Q: The target is a DUF6794 domain-containing protein from Prevotellaceae, possibly just one domain of it: MARCPKTAAEAFKRLDKRLSEGEKKAIRDAEDMVEFHFSLGLWIRNYWIHTGERENLESLLKDVGEPEFLIGDMASSAILDAYQKHLKE

The starting binder is an antibody Fv: VH: EVQLVESGAEVVKPGASVKMSCKASGYTFTYDSMHWIKQTPGQGLEWIGAIYPGYGKTSYTQKFKVKATLTSDKSSSTAYMQLSSLTSEDSAVYFCARINNNNLPFFDYWGQGTSVTVSS VL: DIVMTQSPASLTVSLGQRATISCRASKSASDFFFNWLHWYQQRPGQPPKLLIYLASKLASGVPARFNGSGSGTDFTLNIHPVEEEDAATYYCQHQQGLLFTFGSGTKLEIK

A model of the two together, with the target as the first chain:
Amino acid sequence: MARCPKTAAEAFKRLDKRLSEGEKKAIRDAEDMVEFHFSLGLWIRNYWIHTGERENLESLLKDVGEPEFLIGDMASSAILDAYQKHLKE
Amino acid sequence: EVQLVESGAEVVKPGASVKMSCKASGYTFTYDSMHWIKQTPGQGLEWIGAIYPGYGKTSYTQKFKVKATLTSDKSSSTAYMQLSSLTSEDSAVYFCARINNNNLPFFDYWGQGTSVTVSS
Amino acid sequence: DIVMTQSPASLTVSLGQRATISCRASKSASDFFFNWLHWYQQRPGQPPKLLIYLASKLASGVPARFNGSGSGTDFTLNIHPVEEEDAATYYCQHQQGLLFTFGSGTKLEIK
Repeated sequence: MARCPKTAAEAFKRLDKRLSEGEKKAIRDAEDMVEFHFSLGLWIRNYWIHTGERENLESLLKDVGEPEFLIGDMASSAILDAYQKHLKE
Repeated sequence: EVQLVESGAEVVKPGASVKMSCKASGYTFTYDSMHWIKQTPGQGLEWIGAIYPGYGKTSYTQKFKVKATLTSDKSSSTAYMQLSSLTSEDSAVYFCARINNNNLPFFDYWGQGTSVTVSS
Repeated sequence: DIVMTQSPASLTVSLGQRATISCRASKSASDFFFNWLHWYQQRPGQPPKLLIYLASKLASGVPARFNGSGSGTDFTLNIHPVEEEDAATYYCQHQQGLLFTFGSGTKLEIK
């Protein structure tokens, strides 16, 4: 289940399904994604980034328009920024 | 092994400032955050704030935003806290404690505590 | 800001009996897939030590007589059977963003 998604569309679909409307609103309205560093960001790091699925992660980062070499906190921040943008569509 | 060693006890006069240290070893200092927690007898634990040496960022609870200043020295893996304009209410034991930024947000290693006594 | 309120402030329990400690958050501590609530034990003269994380998971080396439960705003730490070395003060802890908050503390004495 905890496989890193290969595309932004898949990643956002999983997050949209798992997060409550209140949680999505909190993300949409936040001024800085650092607010989620020890919550959703940590979940992303543990379940998508630190899984050893580097090809999937690199594909996802490319798809959200970020450098493929990002890891750790920078990778989760990039994904959170992209997700916030998705929620604001 | 991770160790946090704090500076020794301080006895200071009201109105003065004190600067205490927390020397870290056994991990890469810039990858994690260092937190400071106040404990007064009978009043429990109060979180003061944190420093993120790798990002050069700090955060404070509102109560301590003016009272405390957190700094660090990456080359010596040492975090510092300065308390200003001391009053008897600042008499306490002050702990440093680490959170691993890629782990769950709990304090996994603690220093031994620095006792500060503000005496008239 | 979230306020963490513990009850009781202190309790005295006979050896071998059950101690029950409550922690109440002023706002839900459950979001983003987890219960962001941790428990610490502090014995006299020592720094605090992690006891339970994510409301219910035992930290390494913690005996099974410690049990955490709860979600949302209400969390409980149970100790059964209570042993002499359990005489300590217990704190819950939560974080929101980059701000961290401890509960008010519960002192456990063994008679």

Where do they meet?

A: On a surface of helices and loops. Binder residues carry H: or L: for the heavy or light chain, target residues have no prefix, and numbering runs sequentially along each chain. Side chains from both antibody chains surround Phe38, CDR-H3 reaches Arg45 and His50, and CDR-L1 lies along a largely hydrophobic patch that includes Leu19 and Trp43. All structures and outcomes here are computed predictions, not measurements.

Q: The first design has aspartate in place of H:Tyr52, which rests against Phe38, and methionine in place of L:Gly97, which grazes Glu35 and Phe38. Is it predicted to be an improvement?

A: No, a large step backward, with no reliable binding pose. A charge beside Phe38 or crowding at the glycine could be responsible, but the pair cannot tell us which. The start remains the working design.

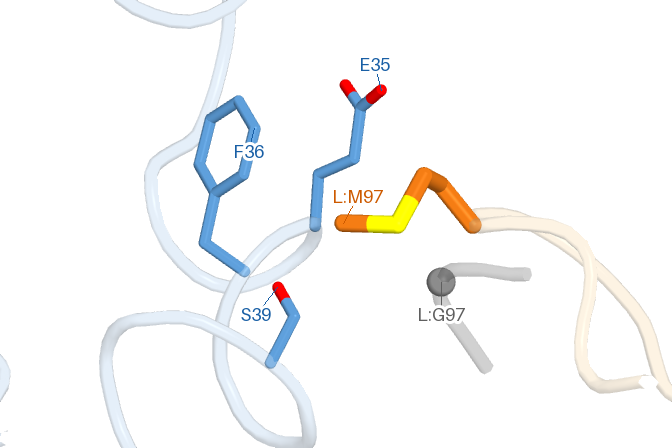
Methionine in place of L:Gly97, overlaid on the earlier pose near Glu35, Phe36 and Ser39, with the old residue gray, the new one orange and the target blue. These views use one predicted model apiece and draw its polar contacts as dashes; some don't hold up in repeat predictions, and the text doesn't count them.

Q: L:Phe34 in CDR-L1 leans on Trp43. Is predicted binding better or worse with isoleucine there?

A: Much worse; the complex cannot be placed with confidence. A branched side chain probably cannot reproduce the broad contact between aromatic rings.

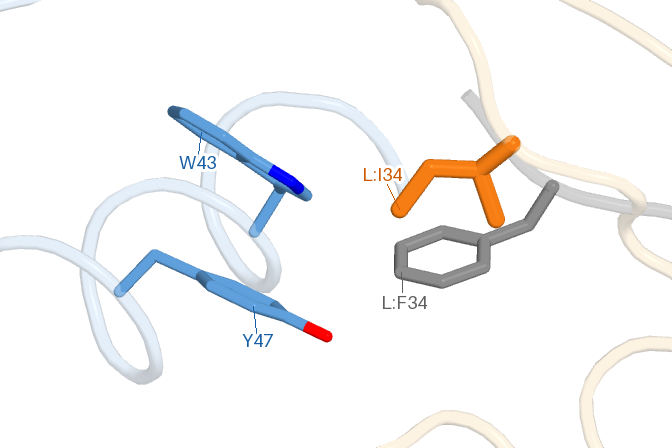
Isoleucine in place of L:Phe34, with Trp43 and Tyr47.

Q: L:Phe32 nestles among Leu19, Glu23, Ile27, Phe36, Ser39 and Leu40, and has a backbone hydrogen bond to Glu23. Good or bad for predicted binding: histidine in its place?

A: Very bad, and no trustworthy pose emerges. Histidine's smaller, polar ring likely suits this greasy pocket poorly.

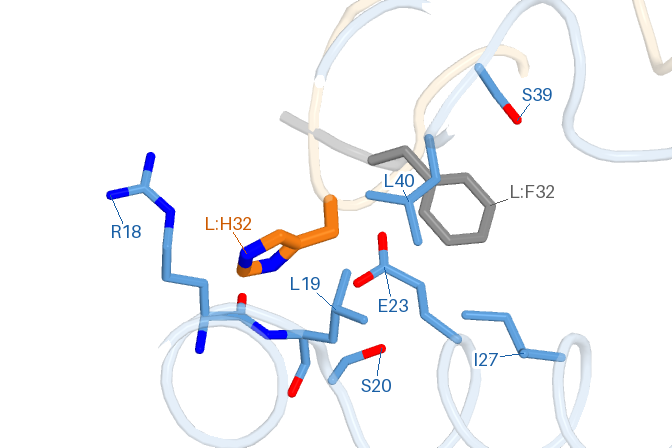
Histidine in place of L:Phe32, overlaid on the earlier pose near Leu19, Glu23, Ile27 and Leu40.

Q: Suppose threonine takes that pocket from L:Phe32, and arginine replaces L:Leu98, which touches Val34 and Phe38. What happens to predicted binding?

A: It falls sharply, leaving the pose uncertain. Both swaps put polar groups against nonpolar surfaces, so either could contribute.

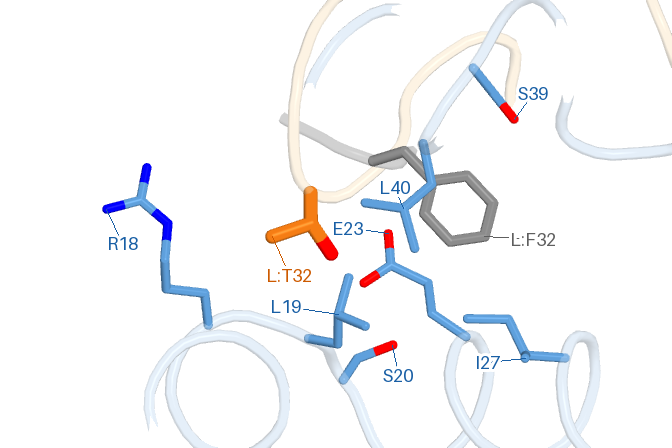
Threonine in place of L:Phe32, overlaid on the earlier pose near Leu19, Glu23, Ile27 and Leu40.

Q: Is asparagine in place of L:Gly97, the CDR-L3 residue just brushing Glu35 and Phe38, expected to beat the working design?

A: No, it is far behind and has no dependable pose. The loop may need glycine's backbone freedom, or there may be no room for a side chain.

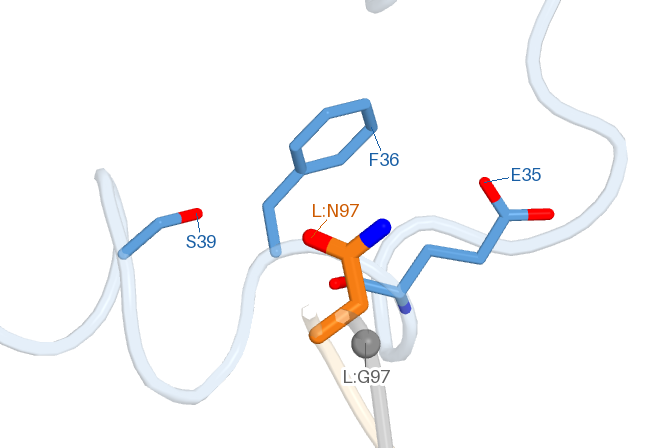
Asparagine in place of L:Gly97, with Glu35, Phe36 and Ser39.

Q: L:Asp31 in CDR-L1 makes only glancing contact with Glu23. Would tyrosine there be expected to bind better or worse?

A: Better. The tyrosine settles against Ser39. It plausibly helps both by adding contact surface and by removing a negative charge near Glu23. The working design now carries L:Tyr31.

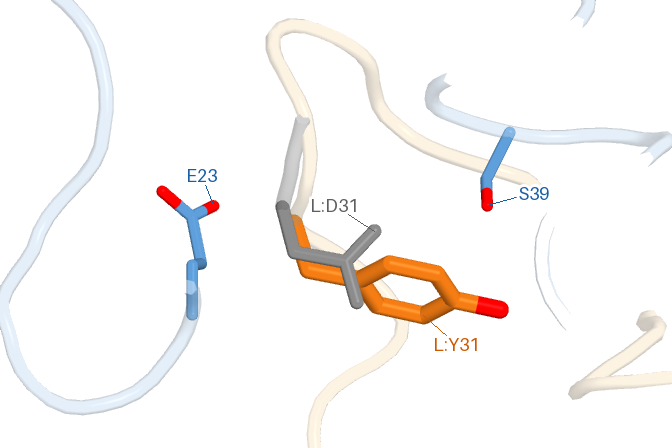
Tyrosine in place of L:Asp31, with Glu23 and Ser39.

Q: Good or bad in the predictions: tryptophan in place of L:Phe32, in the pocket lined by Leu19, Ile27 and Leu40?

A: Bad, by a wide margin, with no convincing pose. Aromatic character is apparently not enough, and the double ring may be too large.

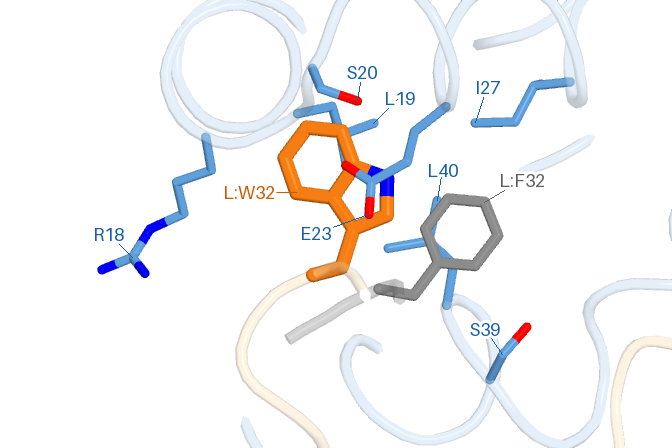
Tryptophan in place of L:Phe32, overlaid on the earlier pose near Leu19, Glu23, Ile27 and Leu40.

Q: Take isoleucine in place of L:Phe34, the partner of Trp43, with glycine in place of L:Leu98, now touching Val34. What is binding predicted to do?

A: It decreases. The isoleucine finds no lasting contact, while the glycine forms a backbone-to-backbone hydrogen bond with Glu35. H:Tyr52 picks up Val34 and His37, and H:Tyr55 also meets His37. These gains seemingly cannot repay the lost hydrophobic packing. The drop is milder than with the isoleucine alone, but L:Tyr31 has arrived since, so the glycine cannot be credited.

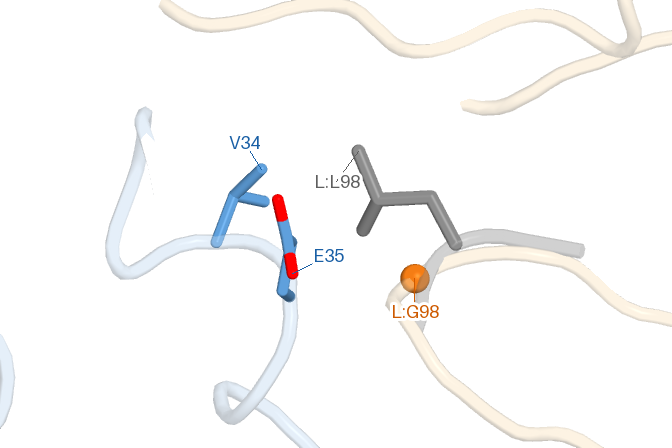
Glycine in place of L:Leu98, with Val34 and Glu35.

Q: Is isoleucine in place of L:Phe32, whose ring spans the pocket from Ile27 to Leu40, a predicted improvement?

A: No, a step backward. It keeps the backbone bond to Glu23 and most of the pocket contacts but misses Ile27, and L:Tyr31 loses Ser39. The shorter side chain seems to fill the pocket incompletely.

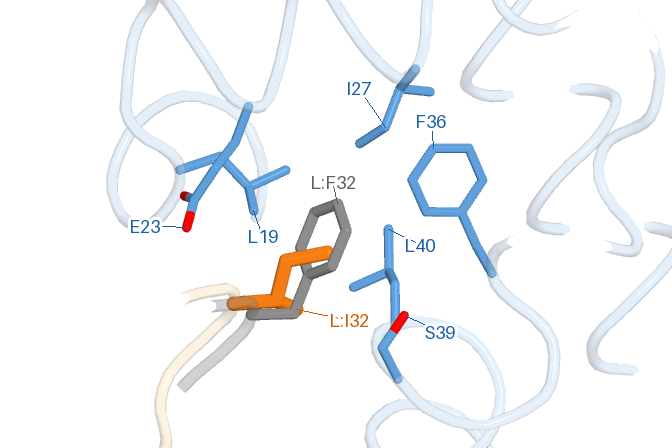
Isoleucine in place of L:Phe32, with Leu19, Glu23, Ile27, Phe36, Ser39 and Leu40.

Q: What about methionine in place of L:Leu98, which sits against Val34: stronger or weaker predicted binding?

A: Weaker. Methionine touches both Val34 and Phe38, so the contacts do not explain the decline. Leucine stays.

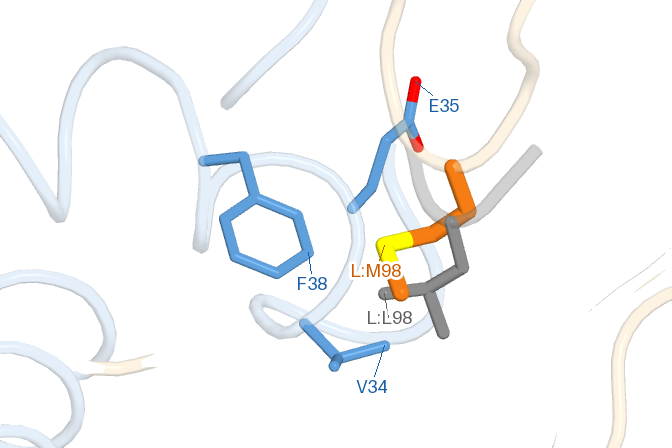
Methionine in place of L:Leu98, with Val34, Glu35 and Phe38.

Q: L:Gly97 skims Glu35 and Phe38. Is leucine there good or bad for modelled binding?

A: Very bad; no pose can be relied on. Polar and nonpolar replacements fare alike, which suggests a limit set by space or backbone shape.

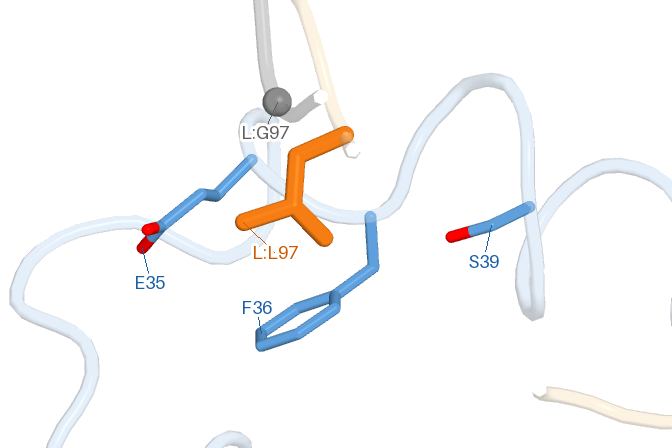
Leucine in place of L:Gly97, with Glu35, Phe36 and Ser39.

Q: H:Asn103 in CDR-H3 hardly reaches Leu42. What happens to predicted binding with valine there?

A: It stays about level. The valine's backbone hydrogen-bonds to Asn46, while H:Tyr55 gains contact with His37 and a hydrogen bond to the Asp73 backbone. The valine side chain finds no partner, perhaps explaining the lack of benefit. The working design keeps asparagine.

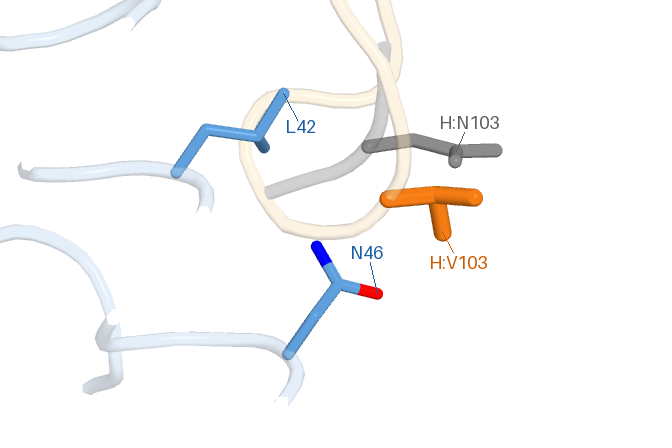
Valine in place of H:Asn103, with Leu42 and Asn46.

Q: Is methionine in place of L:Phe32, amid Leu19, Ile27, Phe36 and Leu40, predicted to improve on the working design?

A: No, it is a big setback, without a credible pose. Hydrophobicity alone appears insufficient, and a flexible chain may be a poor substitute for a rigid ring.

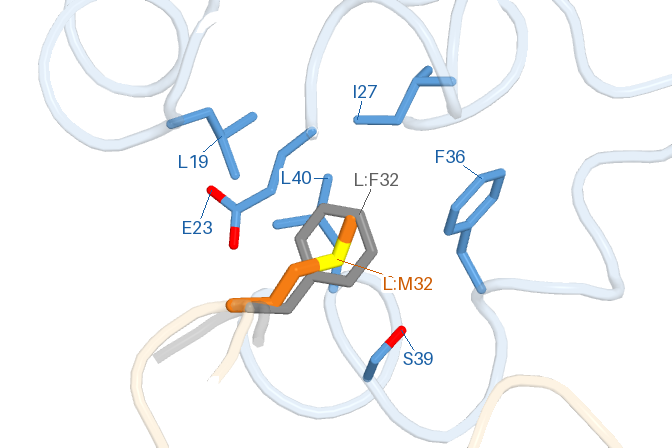
Methionine in place of L:Phe32, with Leu19, Glu23, Ile27, Phe36, Ser39 and Leu40.

Q: Consider proline in place of both L:Phe32, with its pocket and backbone bond to Glu23, and L:Gln95, which touches Phe38 and hydrogen-bonds to its backbone. Better or worse in the predictions?

A: Far worse, with the pose unresolved. Proline constrains a loop and cannot donate hydrogen bonds, so either site could suffer.

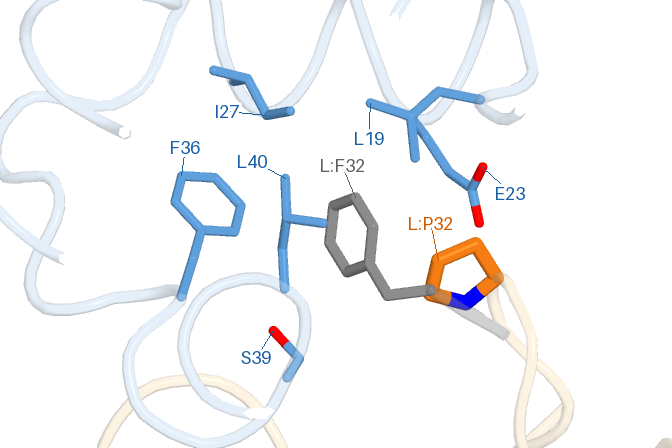
Proline in place of L:Phe32, overlaid on the earlier pose near Leu19, Glu23, Ile27 and Leu40.

Q: Good or bad for expected binding: arginine in place of H:Asn103, at the edge of Leu42?

A: Good. Arginine makes a backbone hydrogen bond to Asn46 and lies against His50. H:Asn102 gains a backbone bond to Arg45, though H:Pro105 leaves Phe38. Valine also bonded to Asn46, so the long side chain's reach to His50 is a likelier source of the gain. H:Arg103 joins the working design.

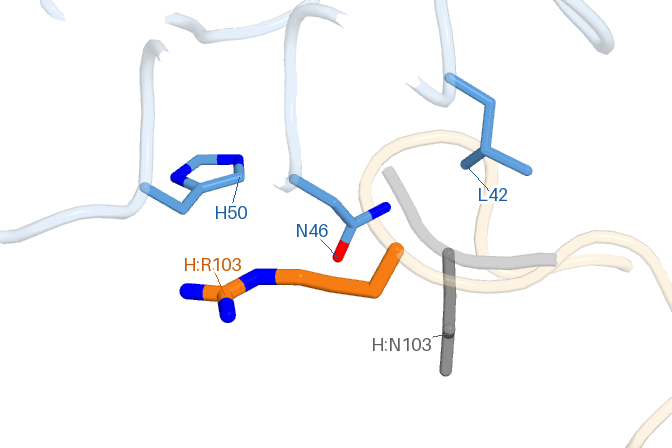
Arginine in place of H:Asn103, with Leu42, Asn46 and His50.

Q: If arginine replaces L:Phe32, which contacts Glu23 as well as Leu19, Ile27 and Leu40, what is predicted for binding?

A: A steep drop, and no assured pose. Pairing with Glu23 is conceivable, but burying a charge among those nonpolar residues probably costs too much.

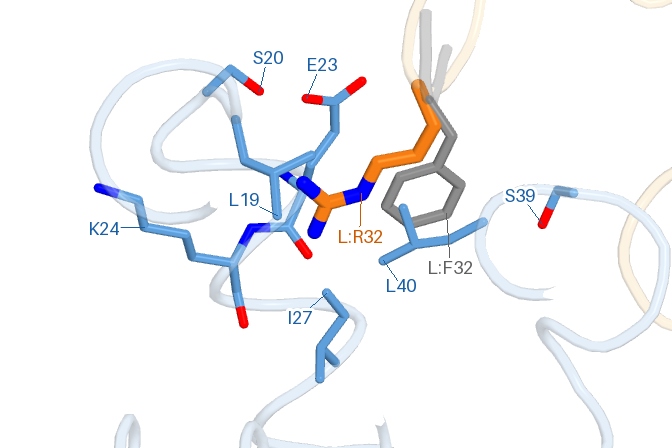
Arginine in place of L:Phe32, overlaid on the earlier pose near Leu19, Glu23, Ile27 and Leu40.

Q: Is asparagine in place of L:Phe32, in that same pocket beside Ser39, expected to be an improvement?

A: No, it falls far short and yields no firm pose. A small amide would likely leave a cavity and bury unpaired polar atoms.

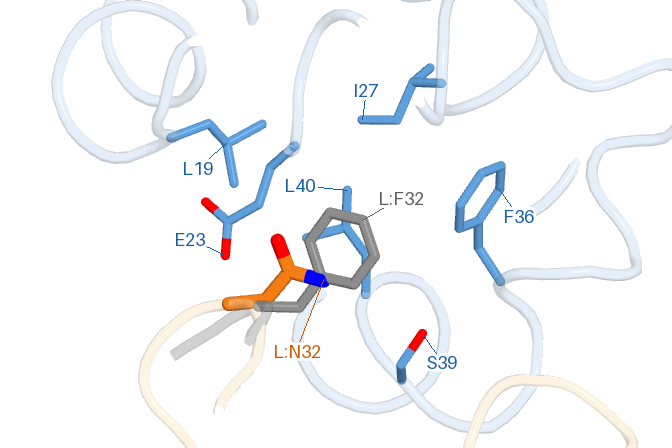
Asparagine in place of L:Phe32, with Leu19, Glu23, Ile27, Phe36, Ser39 and Leu40.

Q: H:Asn101 touches His37 and Phe38, H:Asn102 hydrogen-bonds to His50 and Asp73, and both make backbone bonds to Arg45. With tyrosine in place of H:Asn101 and aspartate in place of H:Asn102, is predicted binding better or worse?

A: Better. Tyrosine keeps the old contacts and adds a backbone hydrogen bond to His37. Aspartate gives up Asp73 but keeps the bonds to Arg45 and His50, adding a salt bridge with the former and packing against the latter. H:Arg103 also gains a hydrogen bond to His50. Charge pairing and a larger aromatic surface may both help, though neither swap is isolated. Both are kept.

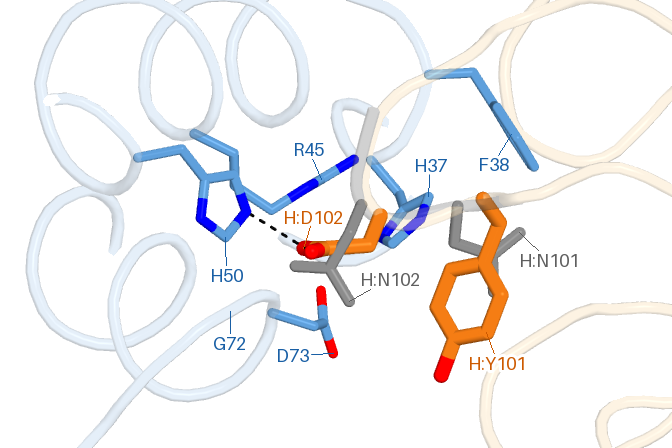
Tyrosine in place of H:Asn101 and aspartate in place of H:Asn102, with His37, Phe38, Arg45, His50 and Asp73.

Q: Which design is best overall?

A: That last one, carrying L:Tyr31, H:Tyr101, H:Asp102 and H:Arg103. It is predicted to bind far better than the start, with a confidently modelled interface.

Its sequence is: VH: EVQLVESGAEVVKPGASVKMSCKASGYTFTYDSMHWIKQTPGQGLEWIGAIYPGYGKTSYTQKFKVKATLTSDKSSSTAYMQLSSLTSEDSAVYFCARINYDRLPFFDYWGQGTSVTVSS VL: DIVMTQSPASLTVSLGQRATISCRASKSASYFFFNWLHWYQQRPGQPPKLLIYLASKLASGVPARFNGSGSGTDFTLNIHPVEEEDAATYYCQHQQGLLFTFGSGTKLEIK

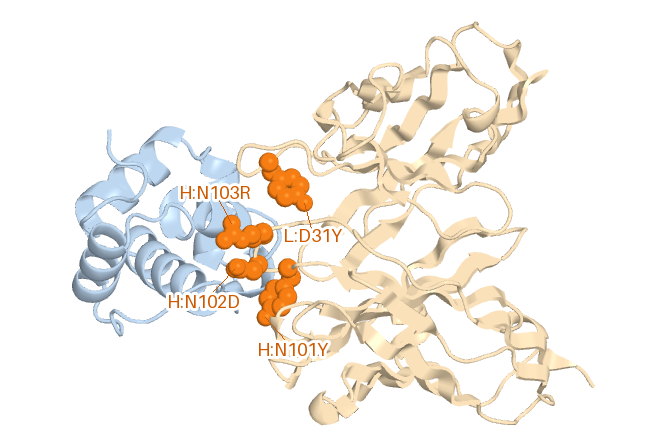
The whole final complex, with the target pale blue, the binder pale orange and the side chains that differ from the start as orange spheres.

Q: What does this target want from a binder?

A: The predictions favor an aromatic CDR-L1. L:Phe32 fits the pocket of Leu19, Ile27, Phe36 and Leu40 better than any replacement tried. L:Phe33 and L:Phe34 cover Trp43, and L:Tyr31 meets Ser39, outdoing an acid near Glu23.

Phe38 is enclosed by H:Tyr52, H:Ile99, H:Tyr101, L:Trp36, L:Leu98 and L:Phe100, with L:Gln95 bonding to its backbone, although not all were varied. In CDR-H3, the predictions favor tyrosine by His37 together with an acid facing Arg45, and a long arginine reaching His50.

They argue against polar, oversized, undersized or flexible replacements for L:Phe32, losing the ring of L:Phe34, exchanging L:Leu98 even for methionine, and adding a side chain at L:Gly97.